# Side-chain swaps in a minibinder against Entamoeba histolytica profilin-1

Target, profilin-1 from *Entamoeba histolytica*: MSWQSYVDSFLVGAGKGMGGAIIGLQGGVWAASANCTPSAQESVAIGTACASNIAGLQQTGVVIGGKKYMITRVDADEGTAMGKKGAEGISIYKTKQAVIIGYFSDASVSAGQNSDATYKCAKYLMDAGY

Starting minibinder: GKREVVEEMLRRLEEKLRKPYLTAHQRRRYERDAEEIRSILAGENFEENAIVLEAVVDDLFEDSPNYAEDKEAMLARLEQ

A model of the two together, with the target as the first chain:
Amino acid sequence: MSWQSYVDSFLVGAGKGMGGAIIGLQGGVWAASANCTPSAQESVAIGTACASNIAGLQQTGVVIGGKKYMITRVDADEGTAMGKKGAEGISIYKTKQAVIIGYFSDASVSAGQNSDATYKCAKYLMDAGY
Amino acid sequence: GKREVVEEMLRRLEEKLRKPYLTAHQRRRYERDAEEIRSILAGENFEENAIVLEAVVDDLFEDSPNYAEDKEAMLARLEQ
Repeated sequence: MSWQSYVDSFLVGAGKGMGGAIIGLQGGVWAASANCTPSAQESVAIGTACASNIAGLQQTGVVIGGKKYMITRVDADEGTAMGKKGAEGISIYKTKQAVIIGYFSDASVSAGQNSDATYKCAKYLMDAGY
Repeated sequence: GKREVVEEMLRRLEEKLRKPYLTAHQRRRYERDAEEIRSILAGENFEENAIVLEAVVDDLFEDSPNYAEDKEAMLARLEQ
């Protein structure tokens, strides 16, 4: 199963207006939906920040596709973060080798629903050793 | 006032935590929400924590069939 099929199934398929990305901890976009595509530079910044100090994202924010999200909550023990840019939002879940990013934009989707979808994708990868 | 709304938010979180079919991830989220609300009530620092309060409102109504309307109604009560 390709990395893109994980994004399509767990993140895009989770709800209306949803999407996401999987990136490496040293950067590199393994897969992404059109509505949530980090640049190569953005993937390095996100991956390395998550690997070294995910709590620091609350001070820097997160940039994906040129859009800056303010990080509103971090759980450093779980390796998670949540962020907002207007009506759009993201969830971030760090695993052993990757960072899973869930995205939502539709008013019918809550940040918690997006967080749950991101977690489900991350758990599948972690159970497979990633 | 704001205190009364935030106290209601805590009561609703405690009710959610008593539900039998929470996933582990949902339980962790709601437990963190409740912890943050208790801290905000103790410090009476409501305006400084507006972003956290908004995030908790999202969690409170995430399963509501009228999510957007219920969220906006409670956010409006927090502003008054």

All structures and effects described here come from computation rather than experiment.

## Binder helices 4 and 2

The first candidate combines the binder swaps p.Tyr67Phe and p.Glu79Ala, and predicted binding is slightly improved. On helix 4, Tyr67 rests against target Ser110, whereas Phe67, without the hydroxyl, lies along the target loop at Ser108, Val109 and Ser110. Position 79 has no lasting contact in either form, and binder Ile51 loses touch with target Met70. The broader ring contact may help, but neither swap is tested alone. Both are kept in the parent, the best design so far, from which the next candidate is made.

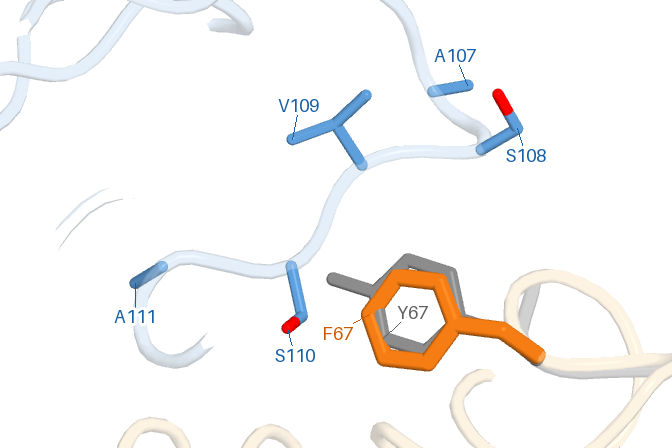
The p.Tyr67Phe swap beside target Ala107 to Ala111, with the old side chain gray, the new one orange and target residues blue. Throughout, dashed lines are the polar contacts of just the one model drawn; some don't hold up in repeat predictions, and the text doesn't count them.

With p.His25Ile and p.Asp33Glu, the modelled interface deteriorates sharply. In the parent, His25 on helix 2 hydrogen-bonds to target Glu78 and Ser115 and leans against Asp116 and Tyr119, while binder Asp33 forms a salt bridge with target Arg73. An isoleucine side chain cannot make those hydrogen bonds, and glutamate holds its charge farther out than aspartate. Either could matter, but the candidate cannot be placed reliably on the target, so its contacts are unknown. The parent stays.

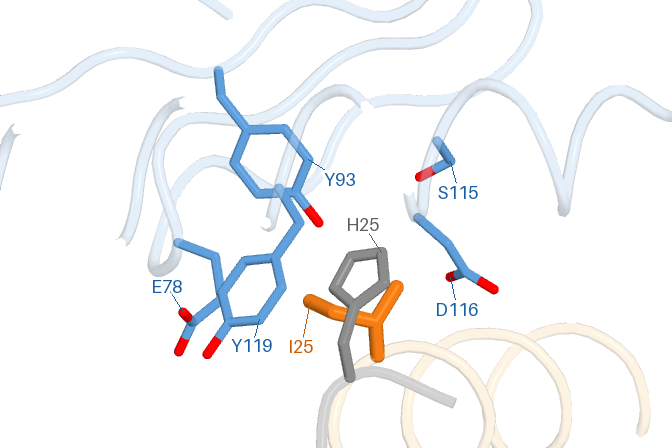
The p.His25Ile swap, with target Glu78, Tyr93, Ser115, Asp116 and Tyr119.

Pairing p.Arg12Lys with p.Phe67Tyr leaves predicted binding essentially unchanged. Position 12, on helix 1, makes no persistent contact as either residue. The restored tyrosine covers target Ser108 to Ser110 as phenylalanine does, and also reaches Ala107. This loop therefore seems to accept either ring, which cautions against crediting the earlier gain to removal of the hydroxyl. Neither swap is kept.

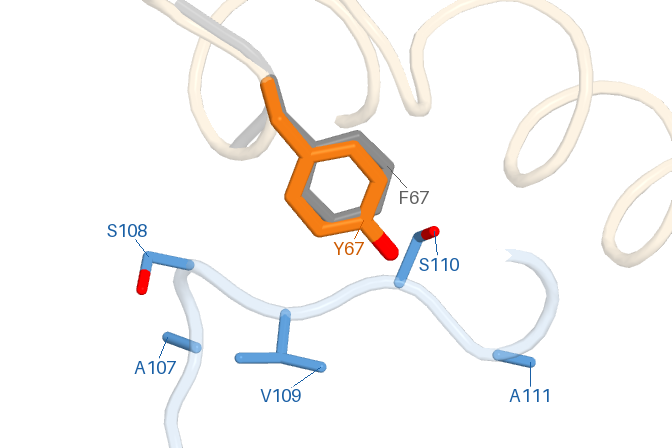
The p.Phe67Tyr swap beside target Ala107 to Ala111.

The combination of p.His25Thr and p.Arg28Asn is predicted to weaken binding greatly. Thr25 still touches target Tyr119 and hydrogen-bonds to Asp116, but the histidine's bonds to Glu78 and Ser115 are gone. Binder Arg28 forms salt bridges with target Asp75 and Glu78, whereas the shorter, neutral Asn28 holds no lasting contact. Withdrawal from this acidic patch is a likely cause, although the cost cannot be divided between the swaps. Both are discarded.

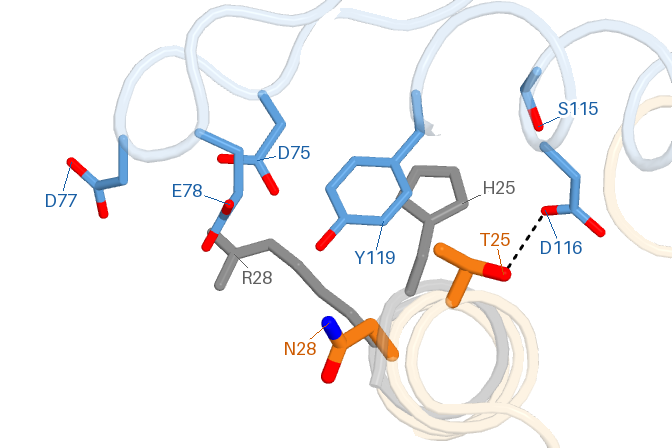
The p.His25Thr and p.Arg28Asn swaps, with target Asp75, Glu78, Ser115, Asp116 and Tyr119.

## Around target Arg73 and the Ser108 loop

The next candidate carries p.Asp33Gln and p.Pro65Glu, and predicted binding is much reduced. Gln33 only grazes target Arg73, with which aspartate forms a salt bridge. Nearby, binder Arg28 loses its bridge to target Glu78, and binder Arg32 its hydrogen bond to the backbone of target Val74. Position 65 has no stable target contact before or after, but removing a loop proline could loosen the binder itself. The lost charge at position 33 thus need not be the cause. The parent is retained.

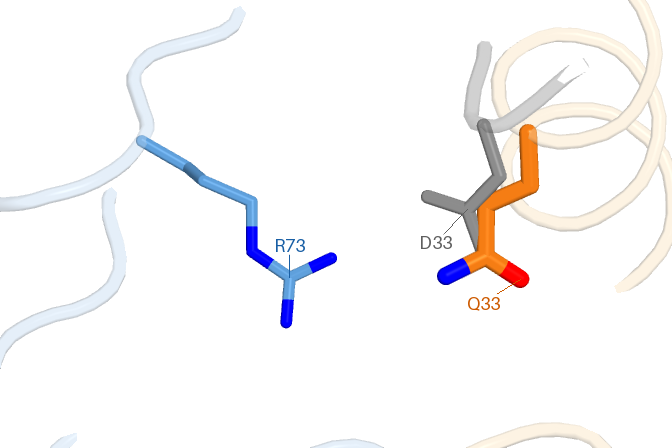
The p.Asp33Gln swap beside target Arg73.

On its own, p.Arg32Trp is predicted to impair binding. The parent's Arg32 hydrogen-bonds to the backbone of target Val74, despite lying near the like charge of Arg73. Tryptophan removes that repulsion and settles against target Thr72 and Arg73, but gives up the backbone bond. Target Arg73 also loses its salt bridge with binder Glu36 and its contact with binder Ala55, suggesting that the bulky indole disturbs its surroundings. The swap is dropped.

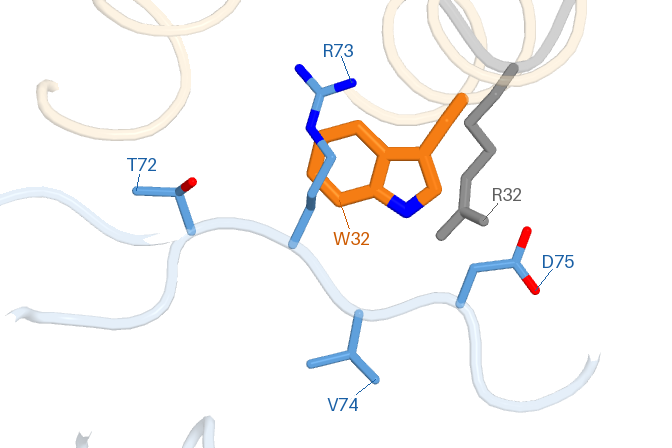
The p.Arg32Trp swap, with target Thr72, Arg73, Val74 and Asp75.

Introducing p.Phe67Lys reduces predicted binding. Where the phenyl ring lies along target Ser108, Val109 and Ser110, lysine makes only glancing contact with Ser108 and Gln113. New polar contacts elsewhere, including a salt bridge from binder Asp58 to target Lys84, do not make up the difference. Since tyrosine is tolerated here, the loop appears to prefer a flat ring to a flexible, charged chain. Phe67 stays.

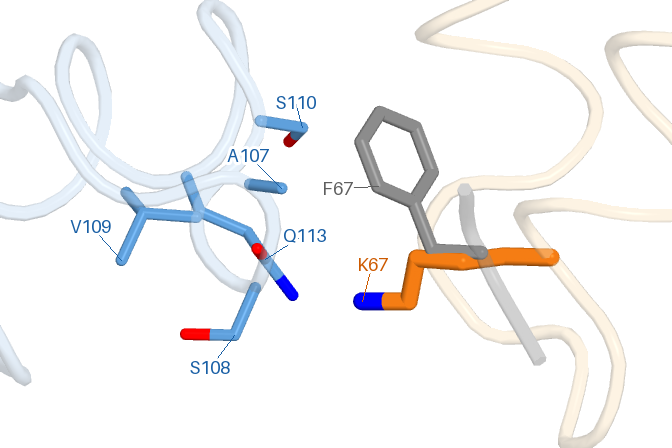
The p.Phe67Lys swap, with target Ala107 to Ser110 and Gln113.

## The target helix at Asp116 and the neighboring strands

After p.Arg29Asn, predicted binding is severely reduced. Binder Arg29 lies over target Gly112 and forms a salt bridge with Asp116, one helical turn along. Asparagine has neither the reach nor the charge for that arrangement. No dependable bound structure emerges, so this explanation rests on the parent's contacts, but the single swap does establish that the prediction is sensitive to position 29. Arginine is retained.

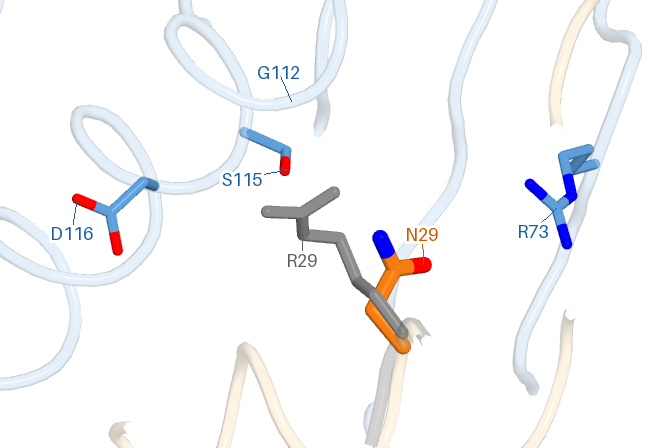
The p.Arg29Asn swap, with target Arg73, Gly112, Ser115 and Asp116.

Together, p.Arg29Tyr and p.Arg32Tyr are predicted to weaken binding substantially. Tyr29 touches target Arg73, Met82, Gly112 and Ser115 and hydrogen-bonds to the Gly112 backbone, while binder Tyr32 preserves the bond to the backbone of target Val74. However, the salt bridge from position 29 to target Asp116 disappears, as does that between binder Glu36 and target Arg73. Extra aromatic contact apparently cannot replace charge pairing here, a reading consistent with Asn29, although Tyr32 may share the blame. Neither swap is carried forward.

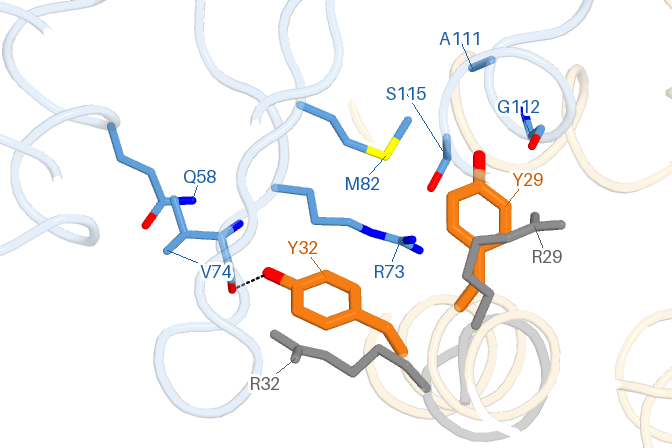
The p.Arg29Tyr and p.Arg32Tyr swaps, with target Arg73, Val74, Met82, Gly112 and Ser115.

When p.Asp33Tyr accompanies p.Asp59His, the modelled interface deteriorates markedly. Tyr33 rests against target Arg73 without the former salt bridge. On binder helix 3, Asp59 only brushes target Arg73 and Gly112, whereas His59 meets Met82 and Ala111. Meanwhile, binder His25 and Arg29 lose their packing against target Asp116 and Gly112, respectively. The larger side chains may unseat helix 2, but their effects are not separated. The parent stands.

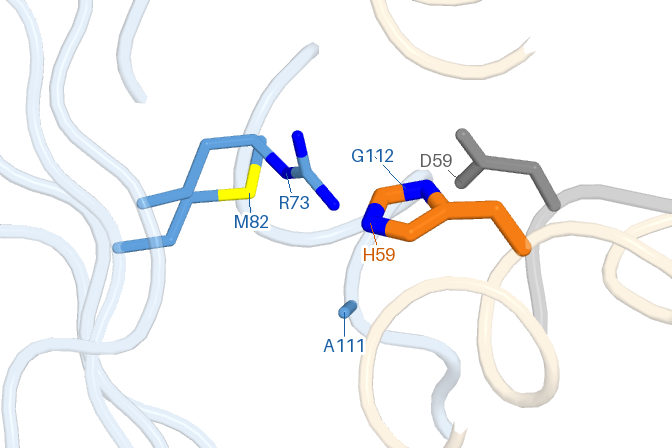
The p.Asp59His swap, with target Arg73, Met82, Ala111 and Gly112.

A candidate with p.His25Tyr and p.Arg28Asn shows greatly reduced predicted binding. Its position on the target is too uncertain for new contacts to be read. It again removes the arginine that pairs with target Asp75 and Glu78, and tyrosine may fit poorly where histidine bonds to Glu78 and Ser115. Because Asn28 also occurs in the Thr25 candidate, it could account for much of both losses. These swaps are set aside.

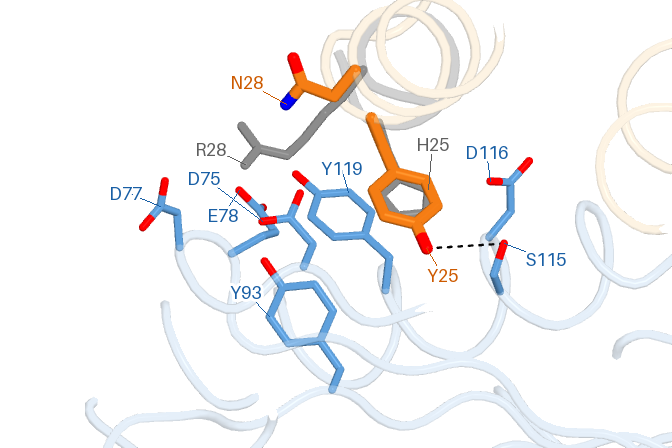
The p.His25Tyr and p.Arg28Asn swaps, with target Asp75, Glu78, Tyr93, Ser115, Asp116 and Tyr119.

## Binder helices 3 and 2 over the target strands

With p.Ala55Asp and p.Met74Phe, predicted binding is about the same as the parent's. Ala55, on helix 3, touches target Arg73. Aspartate keeps that contact and adds a hydrogen bond to target Thr72 and a salt bridge with Lys84. Binder position 74 makes no sustained contact as either residue. The new polar bonds bring no evident benefit, perhaps because stripping water from a carboxylate offsets them. Neither swap is adopted.

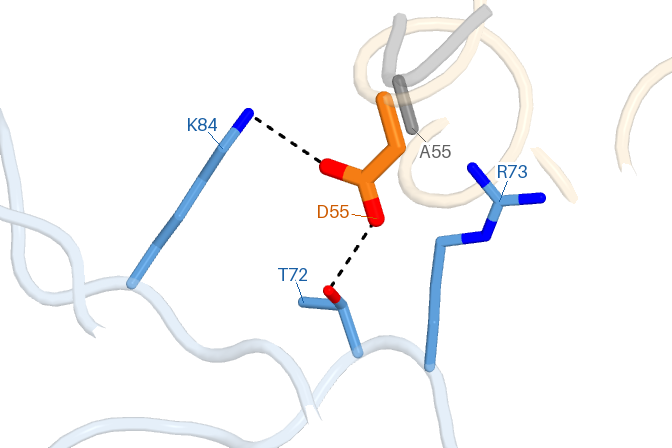
The p.Ala55Asp swap, with target Thr72, Arg73 and Lys84.

Combining p.Arg32Lys with p.Ala55Phe is predicted to strengthen binding greatly. Where alanine touches only target Arg73, Phe55 spreads across Met82, Gly83, Lys84 and Ala111. On the same binder helix, Glu54 gains packing and a salt bridge with target Lys84, and Asp58 meets target Ala111. Binder Lys32 lies against target Arg73 without arginine's close approach of like charges or its bond to the Val74 backbone. Covering a largely nonpolar patch with a ring plausibly explains the gain, but no candidate isolates it from the lysine swap. Both enter the new parent.

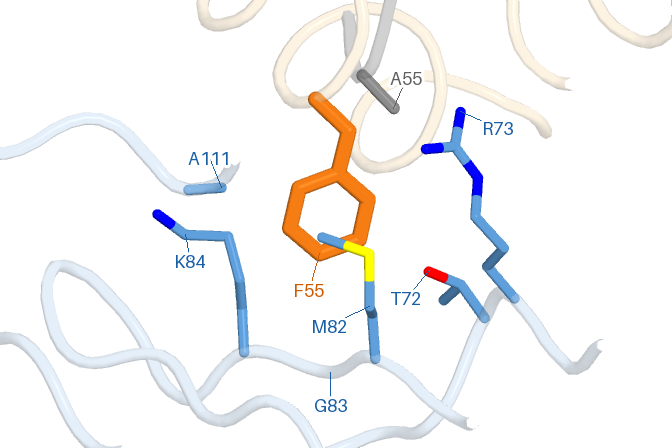
The p.Ala55Phe swap, with target Thr72, Arg73, Met82, Gly83, Lys84 and Ala111.

With p.Asp33Ser on that parent, the modelled interface improves slightly. Serine replaces the salt bridge to target Arg73 with a hydrogen bond. Binder Ile51 regains contact with target Met70, and binder Glu62 no longer sits near the like charge of target Asp116. A negative charge at position 33 thus appears dispensable in this background. Small size may matter more, since glutamate, glutamine and tyrosine all occur in much poorer candidates, though always with a second swap. Ser33 is kept.

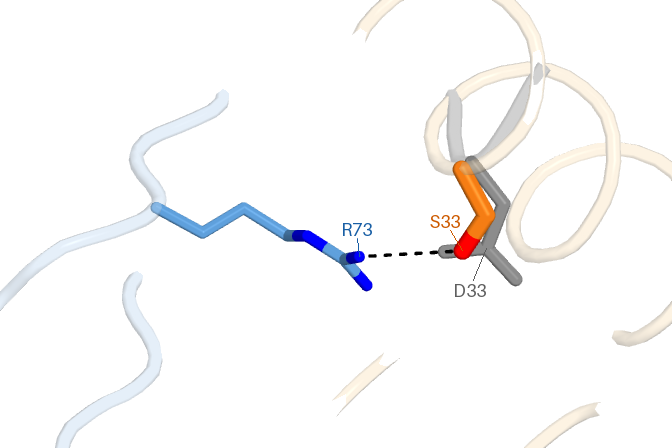
The p.Asp33Ser swap beside target Arg73.

## The interface as a whole

The best design carries p.Arg32Lys, p.Asp33Ser, p.Ala55Phe, p.Tyr67Phe and p.Glu79Ala. Its predicted binding is greatly improved over the starting design, and its interface is modelled with confidence.

Its sequence: GKREVVEEMLRRLEEKLRKPYLTAHQRRRYEKSAEEIRSILAGENFEENAIVLEFVVDDLFEDSPNFAEDKEAMLARLAQ

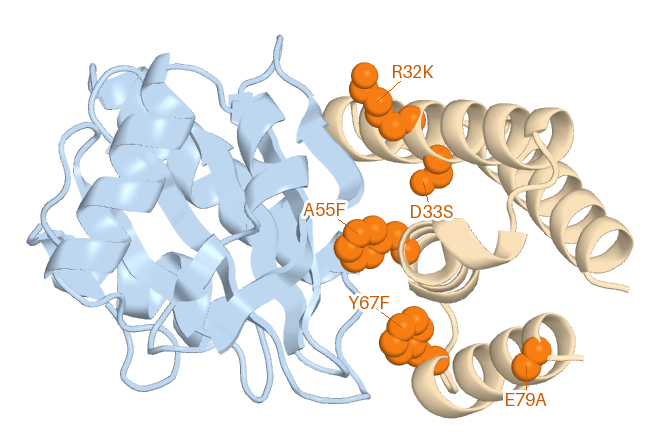
The whole final complex, with the target pale blue, the binder pale orange and side chains that differ from the start as orange spheres.

On binder helix 2, the predictions favor side chains that complement the target's acidic residues: Arg28 for Asp75 and Glu78, Arg29 for Asp116, and His25 bonding to Ser115 and Asp116 beside Tyr119. Of these, only Arg29 is tested alone. Around target Arg73, they favor a short polar residue at binder position 33 and preservation of the Glu36 salt bridge, with lysine or arginine at position 32.

On helices 3 and 4, they favor aromatic rings: Phe55, introduced together with Lys32, over target Met82 to Lys84 and Ala111, and phenylalanine or tyrosine at position 67 along target Ser108 to Ser110. Binder Ile51, Glu54 and Asp58 supply the contacts around Phe55. The predictions argue against neutral replacements for Arg28 and Arg29, bulky rings at positions 32 and 33, and lysine at position 67. Added contact appears to be a poor trade when it costs the salt bridges to the target's acidic residues.